# Editing an antibody Fv against a bacterial thioredoxin

The starting design was an antibody Fv modelled on thioredoxin from an Oscillospiraceae bacterium, its heavy chain over a loop and the adjoining strands, its light chain mainly against helices.

Target: MTELTQKNYHAEVENSGIPVLIEFSANPTLPAELTEKYQDQCKFCRVDVSKQALFAKKFELVHLPTSILLHDGKIVQRISGKRSDAQWKKILNLD

Starting design: VH: QVQLQQSGAELVKPGASVKLSCKASGYTFTRSTMYWVKQRPGQGLEWIGEILVYVGLTNFNEKFKSKATLTVDKSSSTAYMQLSSLTSEDSAVYYCTRINGYNYWGQGTLVTVSA VL: DIQMTQSPASLSVSVGETVTITCRASENIFDFLAWYQQKQGKSPQLLVYAADNLADGVPSRFSGSGSGTQYSLKINSLQSEDFGSYYCQHDFLSSSTFGGGTKLEIK

The two are predicted to dock like this:
């Protein structure tokens, strides 16, 4: 799972040819099995809010953890709180 | 070669509506976002809004939220913008563009609102 | 909403001179800024993205710089084909804002 900062955001998110899911958290909550299995259908990224607080603020988050689904660099959905593997598969339209 | 081909100039009466088109070719239209931009004569560029083609989600500049409606036809790779309740303030050139990391602009469509 | 203040509004210069155009954002925009050139009667064309990356095919006499709230476009050794209008743009997530533009006239 890619760690995002201001420095790599353009290359990793805006130039992505597939959907990107960004988790904003102090501690990762996305299941490693999910992120490894579906990495060819969705790019899984994380912003560490303890290190990147000012950058994270630009995303206007209401709750933590929050995940943001992006297509072509644009927000499609904001997902607050933890989710199960089954819920993630439905949200991300995965088999 | 990416191309955005816009519909021809429009001369319309105040109070009418107009629907502009932008046909895309040379890239994956369904995985893209289309922006619409306004430019009044002798003035700068204004972002109107965007449509995320795959999901149909739209975002607008608040100024244009009640003025413009954005739609797409995925099968023809065509984006549309409808402008409603036209006034002289709507007389402008309108561009479609795919700005996200790429330099692809339509040729512009002139809309003239004249009593 | 983020405001982009672009200056100068117009500029008359001779071929061979160096030109600097500036944009100020109302808040930190984290280098999510682009520069465009528009020649009379033509569509805009991208010059610079992500503050300092030249777009493909753009001459090296163009350069972008800046960070935070202050950004600049520099044109070294101005050429006759460089006249026209220039715009900065902040574009991030679900919103976009253009600067007011700079008309560059060649003496």
């Amino acid at each position: 799972m890619t760690e995002l900062t201001q420095k790599n955001y353009h290359a990793e998110v805006e130039n992505s040819g597939i959907p990107v899911l960004i988790e904003f958290s102090a501690n990762p909550t996305l299941p490693a099995e999910l992120t490894e299995k579906y990495q060819d259908q969705c790019k899984f990224c994380r912003v560490d809010v303890s290190k990147q607080a000012l950058f994270a603020k630009k995303f206007e988050l209401v709750h933590l953890p929050t995940s943001i689904l992006l297509h072509d660099g644009k927000i499609v959905q904001r997902i607050s709180g933890k989710r199960s593997d089954a819920q993630w598969k439905k949200i991300l339209n995965l088999d | 070669q990416v191309q955005l081909q816009q519909s021809g100039a429009e001369l319309v009466k105040p109070g009418a509506s107009v629907k502009l088109s932008c046909k895309a070719s040379g890239y994956t239209f369904t995985r893209s976002t289309m922006y619409w931009v306004k430019q009044r004569p002798g003035q700068g560029l204004e972002w109107i809004g965007e449509i995320l083609v795959y999901v149909g989600l739209t975002n607008f500049n608040e100024k244009f939220k009640s003025k413009a409606t954005l739609t797409v036809d995925k099968s023809s790779s065509t984006a549309y913008m409808q402008l409603s309740s036209l006034t002289s303030e709507d007389s402008a050139v309108y561009y479609c563009t795919r700005i996200n990391g790429y330099n692809y602009w339509g040729q512009g469509t002139l809309v003239t609102v004249s009593a | 909403d983020i405001q982009m203040t672009q200056s100068p509004a117009s500029l008359s210069v001779s071929v061979g001179e160096t030109v600097t155009i500036t944009c100020r954002a109302s808040e930190n925009i984290f280098d999510f800024l682009a520069w465009y050139q528009q020649k009379q009667g033509k569509s805009p064309q991208l010059l610079v993205y992500a503050a300092d990356n030249l777009a493909d095919g753009v001459p090296s006499r163009f350069s972008g710089s800046g960070s935070g709230t202050q950004y600049s476009l520099k044109i070294n050794s101005l050429q006759s084909e460089d006249f026209g209008s220039y715009y900065c743009q902040h574009d991030f997530l679900s919103s976009s804002t253009f600067g007011g533009g700079t008309k560059l006239e060649i003496k």

Binder residues carry H: (heavy) or L: (light), target residues have no prefix, and numbering is sequential along each chain. All structures and outcomes came from computational prediction, not from an assay.

Target K74 sat at the centre, forming salt bridges with H:E50 and L:D91 and hydrogen bonds with H:Y35 and the L:L93 backbone. Nearby D72 engaged H:T33, H:R98 and H:N100. On the helical side, L:F30, L:F32 and L:F92 covered a patch including Y9, F55 and K58.

## Trial 1

The edits were H:R31->Y, H:L52->N and H:N100->A, one per heavy-chain CDR. The arginine had grazed P19, the leucine lay against K74, and the asparagine hydrogen-bonded to the D72 backbone. The prediction was that binding stayed about the same, so the start remained the working design.

H:Y31 packed against P19 and H71, and H:N52 hydrogen-bonded to H71. These gains may have offset losses that included two hydrogen bonds to D72.

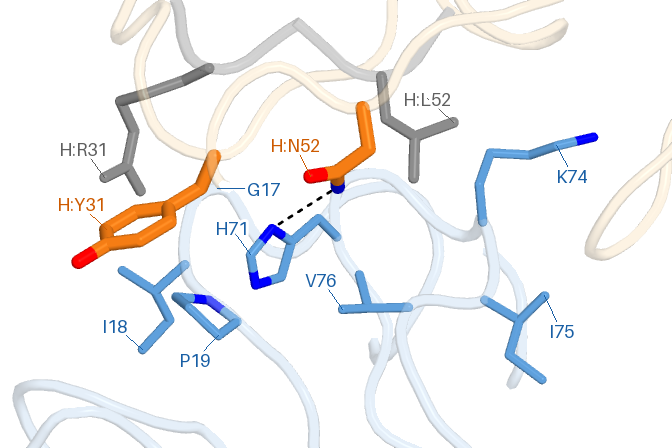
H:R31->Y and H:L52->N near P19, H71 and K74, with old side chains gray, new ones orange and target residues blue. In every panel, a dashed line is a polar contact in that particular model; the text counts only contacts that most of the models share.

## Trial 2

H:T33->Q, H:Y54->W and L:F30->Y enlarged residues contacting D72 and K74, H71, and the helical patch, respectively. The computed call on binding was strongly unfavorable. No reliable pose emerged, so crowding was only a possible explanation.

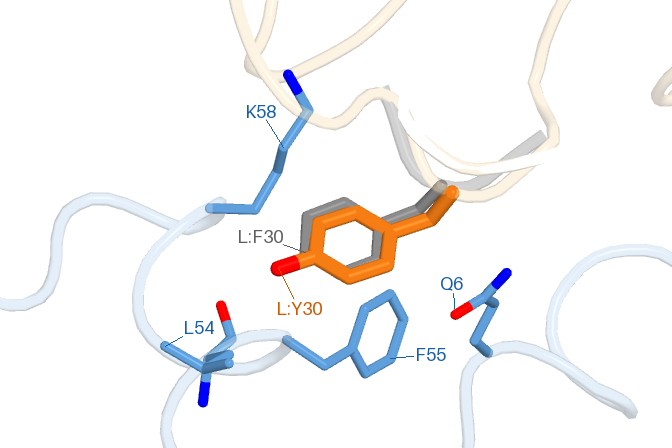
L:F30->Y near Q6, L54, F55 and K58, overlaid on the earlier pose.

## Trial 3

H:T33->K and H:L52->E put charges at two positions lining K74, while L:N28->R replaced a residue skimming K58. The changes seemed to hurt predicted binding badly. The variant could not be placed confidently; a lysine beside K74 may have been repelled.

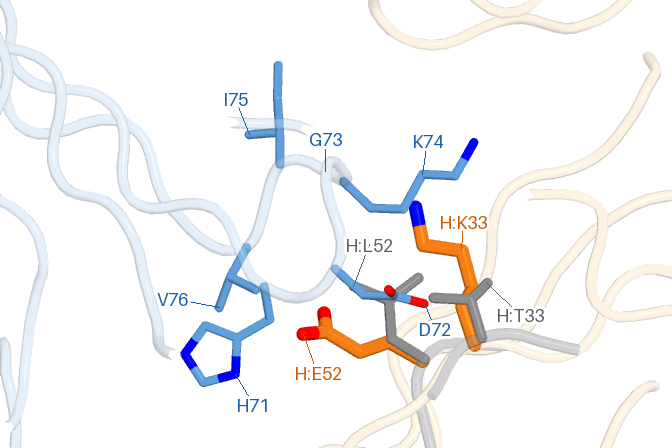
H:T33->K and H:L52->E near D72 and K74, overlaid on the earlier pose.

## Trial 4

H:R31->Y and H:N100->A, at positions touching D72, returned with H:V53->T, at a CDR-H2 position lacking steady target contact. Binding was predicted to weaken greatly, and no dependable pose was found. The contrast with trial 1 suggested that H:V53 supported the loop's shape, or that H:L52->N had compensated for the shared edits.

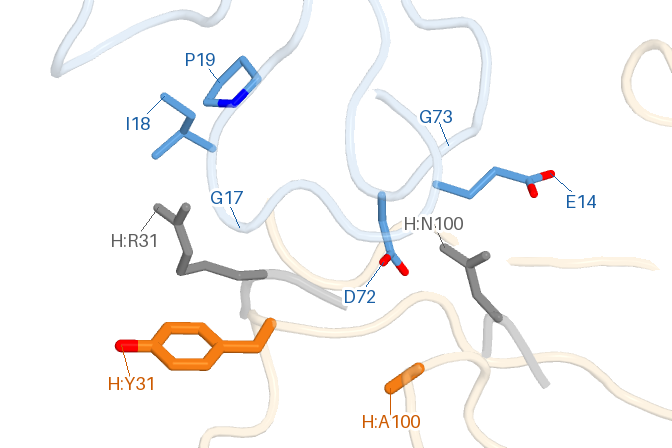
H:R31->Y and H:N100->A near E14, P19 and D72, overlaid on the earlier pose.

## Trial 5

H:L52->Y enlarged a side chain resting on K74, and H:R98->H replaced the salt-bridge partner of D72. The predicted effect on binding was strongly unfavorable. With the pose uncertain, added bulk and lost charge were both plausible causes.

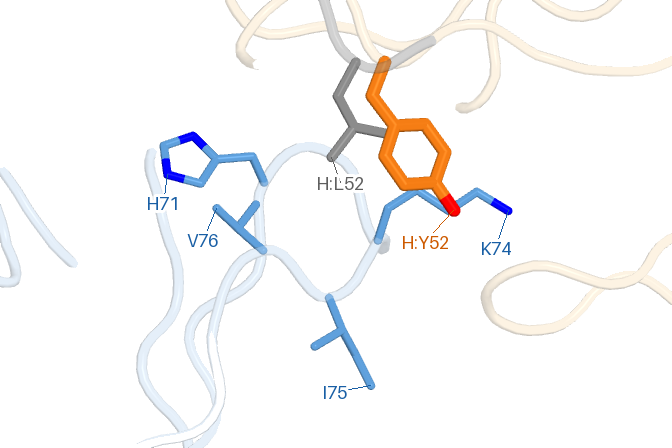
H:L52->Y near H71, K74, I75 and V76.

## Trial 6

The edits were H:L57->R, L:D31->N and L:S96->T. The CDR-H2 leucine had brushed I75 and V76, the aspartate hydrogen-bonded to Q6, and the serine had no steady contact. The changes seemed to help predicted binding, and all three entered the working design.

H:R57 hydrogen-bonded to the I75 and V76 backbone and packed against V76, whereas L:N31 only grazed Q6 and L:T96 only grazed K74. Arginine's reach and hydrogen-bond donors suit exposed strand carbonyls, a plausible contribution that was not isolated.

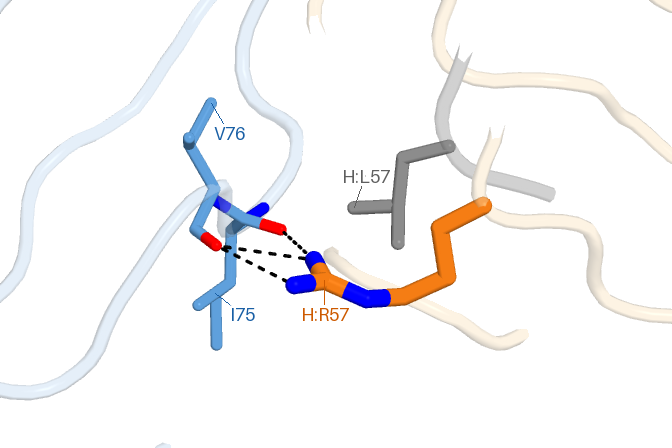
H:L57->R beside I75 and V76.

## Trial 7

H:V55->Y, L:N28->Y and L:D91->N replaced, respectively, a valine skimming V76, an asparagine whose backbone bonded to K58, and an aspartate paired with K74. Binding was predicted to strengthen, and the edits were carried forward.

H:Y55 lay against H71 and V76 and hydrogen-bonded to H71, while L:Y28 kept the backbone bond. Fuller coverage of the strands may have outweighed losing one K74 salt bridge and the bond from H:R57 to V76.

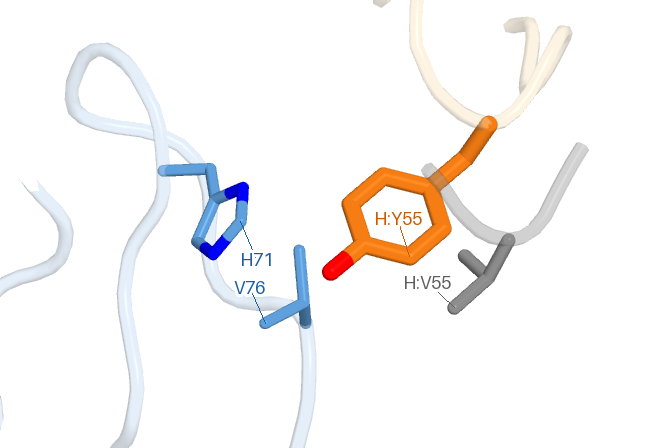
H:V55->Y beside H71 and V76.

## Trial 8

The edits were H:S32->K, H:Y35->E and L:F30->L. The serine had grazed D72, the tyrosine hydrogen-bonded to K74, and the phenylalanine covered Q6, L54, F55 and K58. The computed call on binding was unfavorable.

H:K32 and H:E35 formed salt bridges with D72 and K74, respectively, while L:L30 retained only L54 and F55. The new ion pairs perhaps failed to repay the cost of stripping water from their charges.

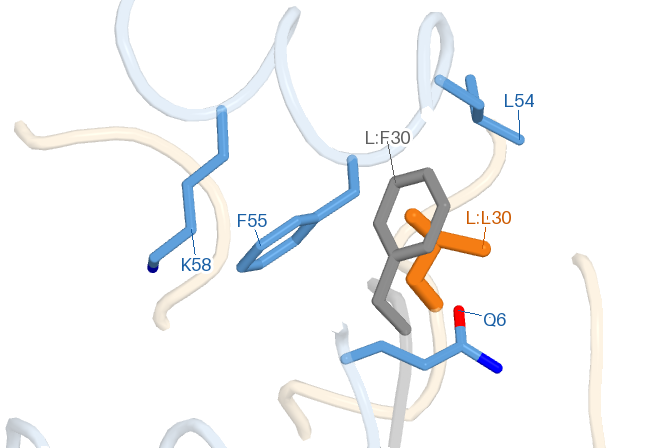
L:F30->L near Q6, L54, F55 and K58.

## Trial 9

H:Y35->H, H:R98->K and H:N100->H altered residues that had bonded to K74, paired with D72 and, by now, rested on E14, respectively. The changes seemed to hurt modelled binding.

H:H100 packed against E14 and D72, but H:H35 scarcely reached K74 and H:K98 made no steady contact. The shorter side chains at these last two positions probably could not span the original distances.

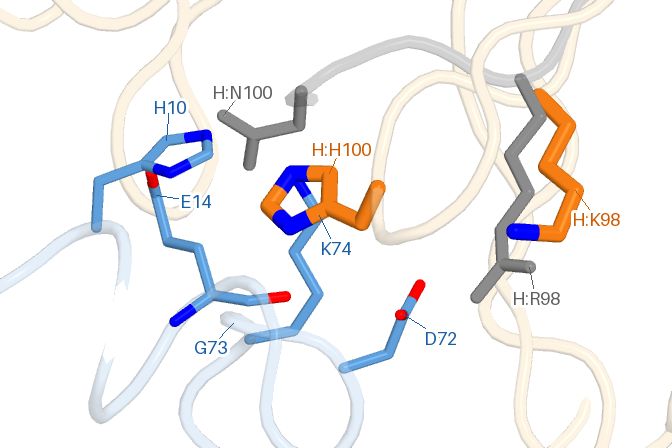
H:N100->H and H:R98->K near E14, D72 and K74.

## Trial 10

The edits were H:L52->M, H:R98->E and L:L93->R. H:L52 had touched H71 and K74, H:R98 paired with D72, and L:L93 lay against F59 and I75. Binding was predicted to weaken greatly, with no trustworthy pose. Glutamate may have repelled D72, and arginine may have suited the hydrophobic contact poorly.

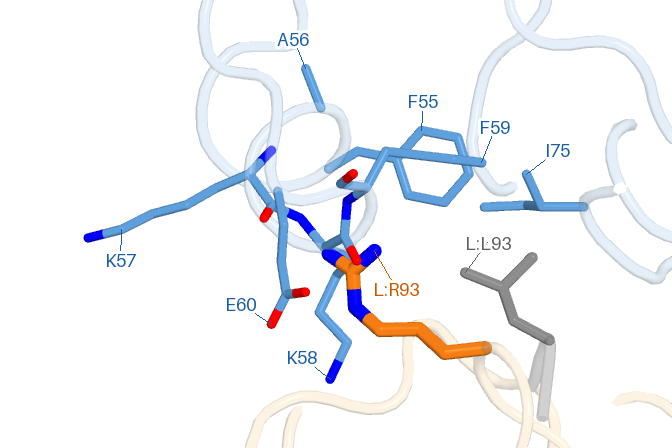
L:L93->R near F59 and I75, overlaid on the earlier pose.

## Trial 11

H:L52->N and H:Y55->T changed two CDR-H2 residues that together covered H71, K74 and V76. The predicted effect on binding was unfavorable.

H:N52 only brushed K74 and I75, and H:T55 kept V76 but lost H71. Since H:L52->N had been tolerated in trial 1, losing the tyrosine seemed the likelier cause, although the backgrounds differed.

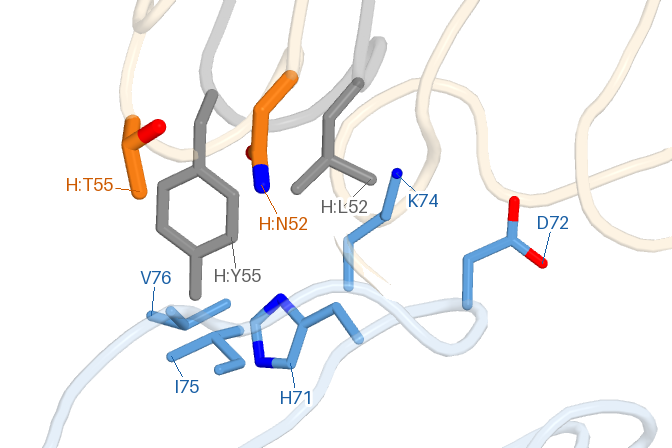
H:L52->N and H:Y55->T near H71, K74 and V76.

## Trial 12

H:Y35->K and H:R57->Q replaced hydrogen-bond partners of K74 and the I75 backbone, respectively. The pair seemed to hurt predicted binding.

H:Q57 preserved the backbone bond but lost packing against V76. H:K35 put positive charge beside K74, and repulsion may explain why H:T33 and H:L52 no longer packed against that lysine.

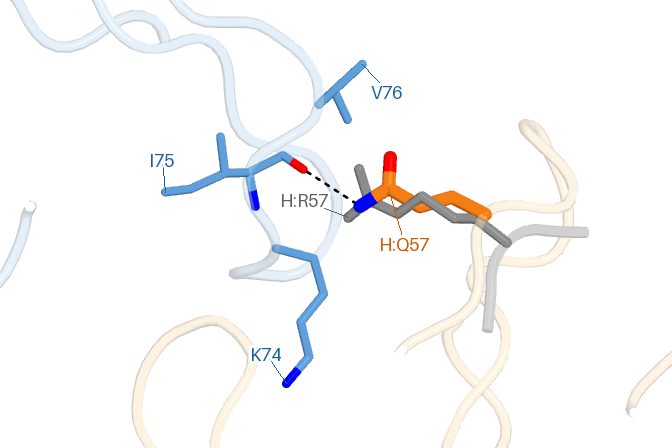
H:R57->Q near K74, I75 and V76.

## Trial 13

H:T33->R, H:R57->Q and H:N100->H changed residues contacting D72 and K74, I75 and V76, and E14, respectively. The prediction was much weaker binding, without a credible pose. As in trials 2 and 3, a longer residue had replaced H:T33, suggesting limited room there, though that position was never edited alone.

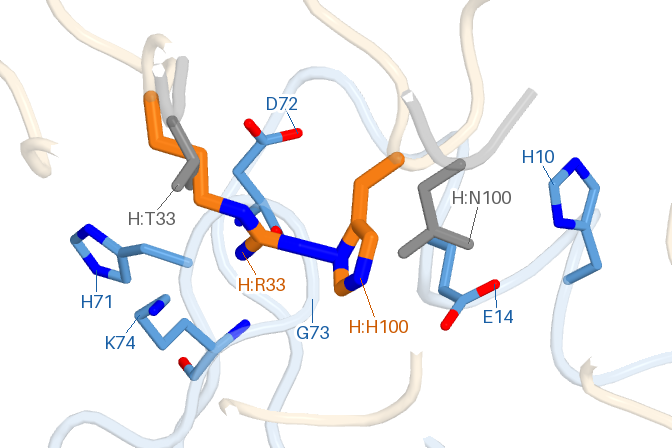
H:T33->R and H:N100->H near E14, D72 and K74, overlaid on the earlier pose.

## Trial 14

H:G101->P replaced a CDR-H3 glycine skimming H10 and N15, and L:F30->G removed the CDR-L1 ring covering Q6, L54, F55 and K58. The computed call on binding was favorable, and both edits joined the working design.

Neither new residue made much contact. However, L:Y28 gained a hydrogen bond to Q6, H:Y35 packed against K74 and H:R57 regained its V76 bond, while losses included the H:R98 salt bridge. Proline restricts a backbone and glycine frees it, so the loops may have settled into better positions.

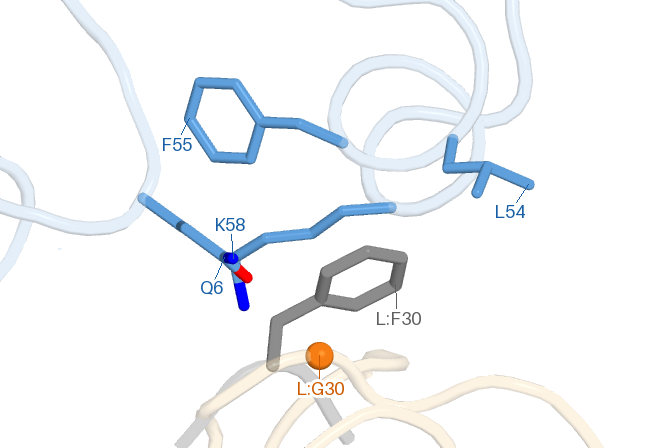
L:F30->G near Q6, L54, F55 and K58.

## Trial 15

The edits were H:S32->K, L:F32->Y and L:F92->E. The serine had grazed D72, L:F32 covered Q6, Y9, F55 and K58, and L:F92 lay against K57 and K58. The changes seemed to hurt predicted binding severely.

The pose shifted: L:Y32 lost Q6 and F55, L:E92 bonded to K74 through its own backbone, and H:Y35 lost its K74 bond. Added polarity probably suited the helical patch poorly.

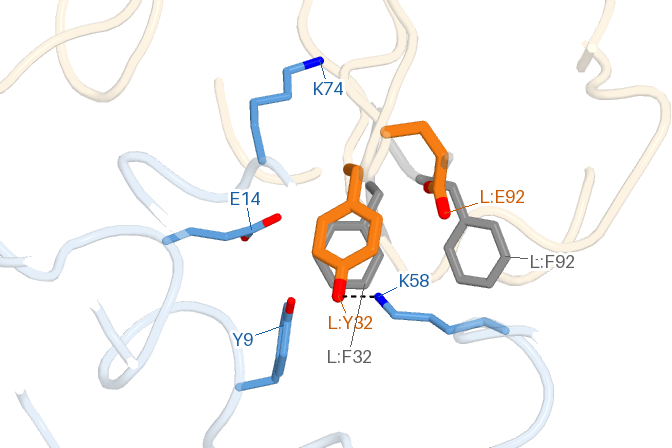
L:F32->Y and L:F92->E near Y9, E14, K58 and K74, with the old binder overlaid on the new pose.

## Trial 16

L:G30->P, L:Y49->E and L:F92->Y altered a glycine near Q6, a framework tyrosine against H10, and the ring against K57 and K58. Binding was predicted to weaken greatly.

L:P30 packed against Q6, F55 and K58, L:E49 hydrogen-bonded to H10, and L:Y92 to the K58 backbone. Yet the binder moved, breaking the bonds from H:Y35 to K74 and L:N31 to Q6. The local gains apparently came at the expense of overall fit.

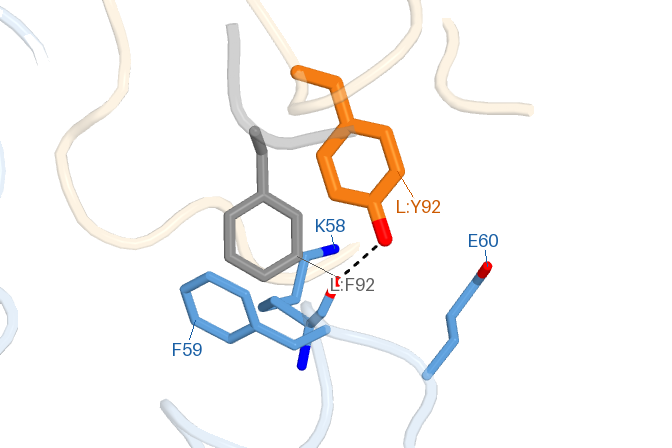
L:F92->Y near K58, F59 and E60, with the old binder overlaid on the new pose.

## The final design and the target's preferences

The best design came from trial 14 and was predicted to bind far better than the start. It carried H:V55->Y, H:L57->R, H:G101->P, L:N28->Y, L:F30->G, L:D31->N, L:D91->N and L:S96->T.

Final design: VH: QVQLQQSGAELVKPGASVKLSCKASGYTFTRSTMYWVKQRPGQGLEWIGEILVYYGRTNFNEKFKSKATLTVDKSSSTAYMQLSSLTSEDSAVYYCTRINPYNYWGQGTLVTVSA VL: DIQMTQSPASLSVSVGETVTITCRASEYIGNFLAWYQQKQGKSPQLLVYAADNLADGVPSRFSGSGSGTQYSLKINSLQSEDFGSYYCQHNFLSSTTFGGGTKLEIK

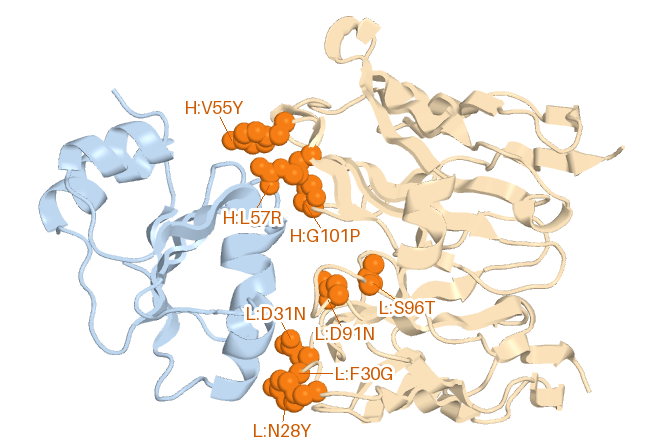
The final complex, with the target pale blue, the binder pale orange and side chains differing from the start as orange spheres.

Around D72 and K74, the predictions favored a small hydrogen-bonding H:T33, an aromatic H:Y35, an acidic H:E50 and a nonpolar H:L52. Along the strands, they favored H:Y55 covering H71 and V76 and a long donor, H:R57, reaching the target backbone. On the helices, they favored nonpolar rings at L:F32 and L:F92, with L:Y49 against H10 and neutral hydrogen bonders at L:Y28, L:N31 and L:N91. L:G30 and H:P101 were favored as a pair despite little direct contact.

The predictions disfavored combinations that lengthened H:T33, replaced H:Y35 or H:R98, or added polarity at L:F92 or L:L93, and extra salt bridges did not guarantee improvement. Because every trial combined edits, these preferences for individual positions remained inferences.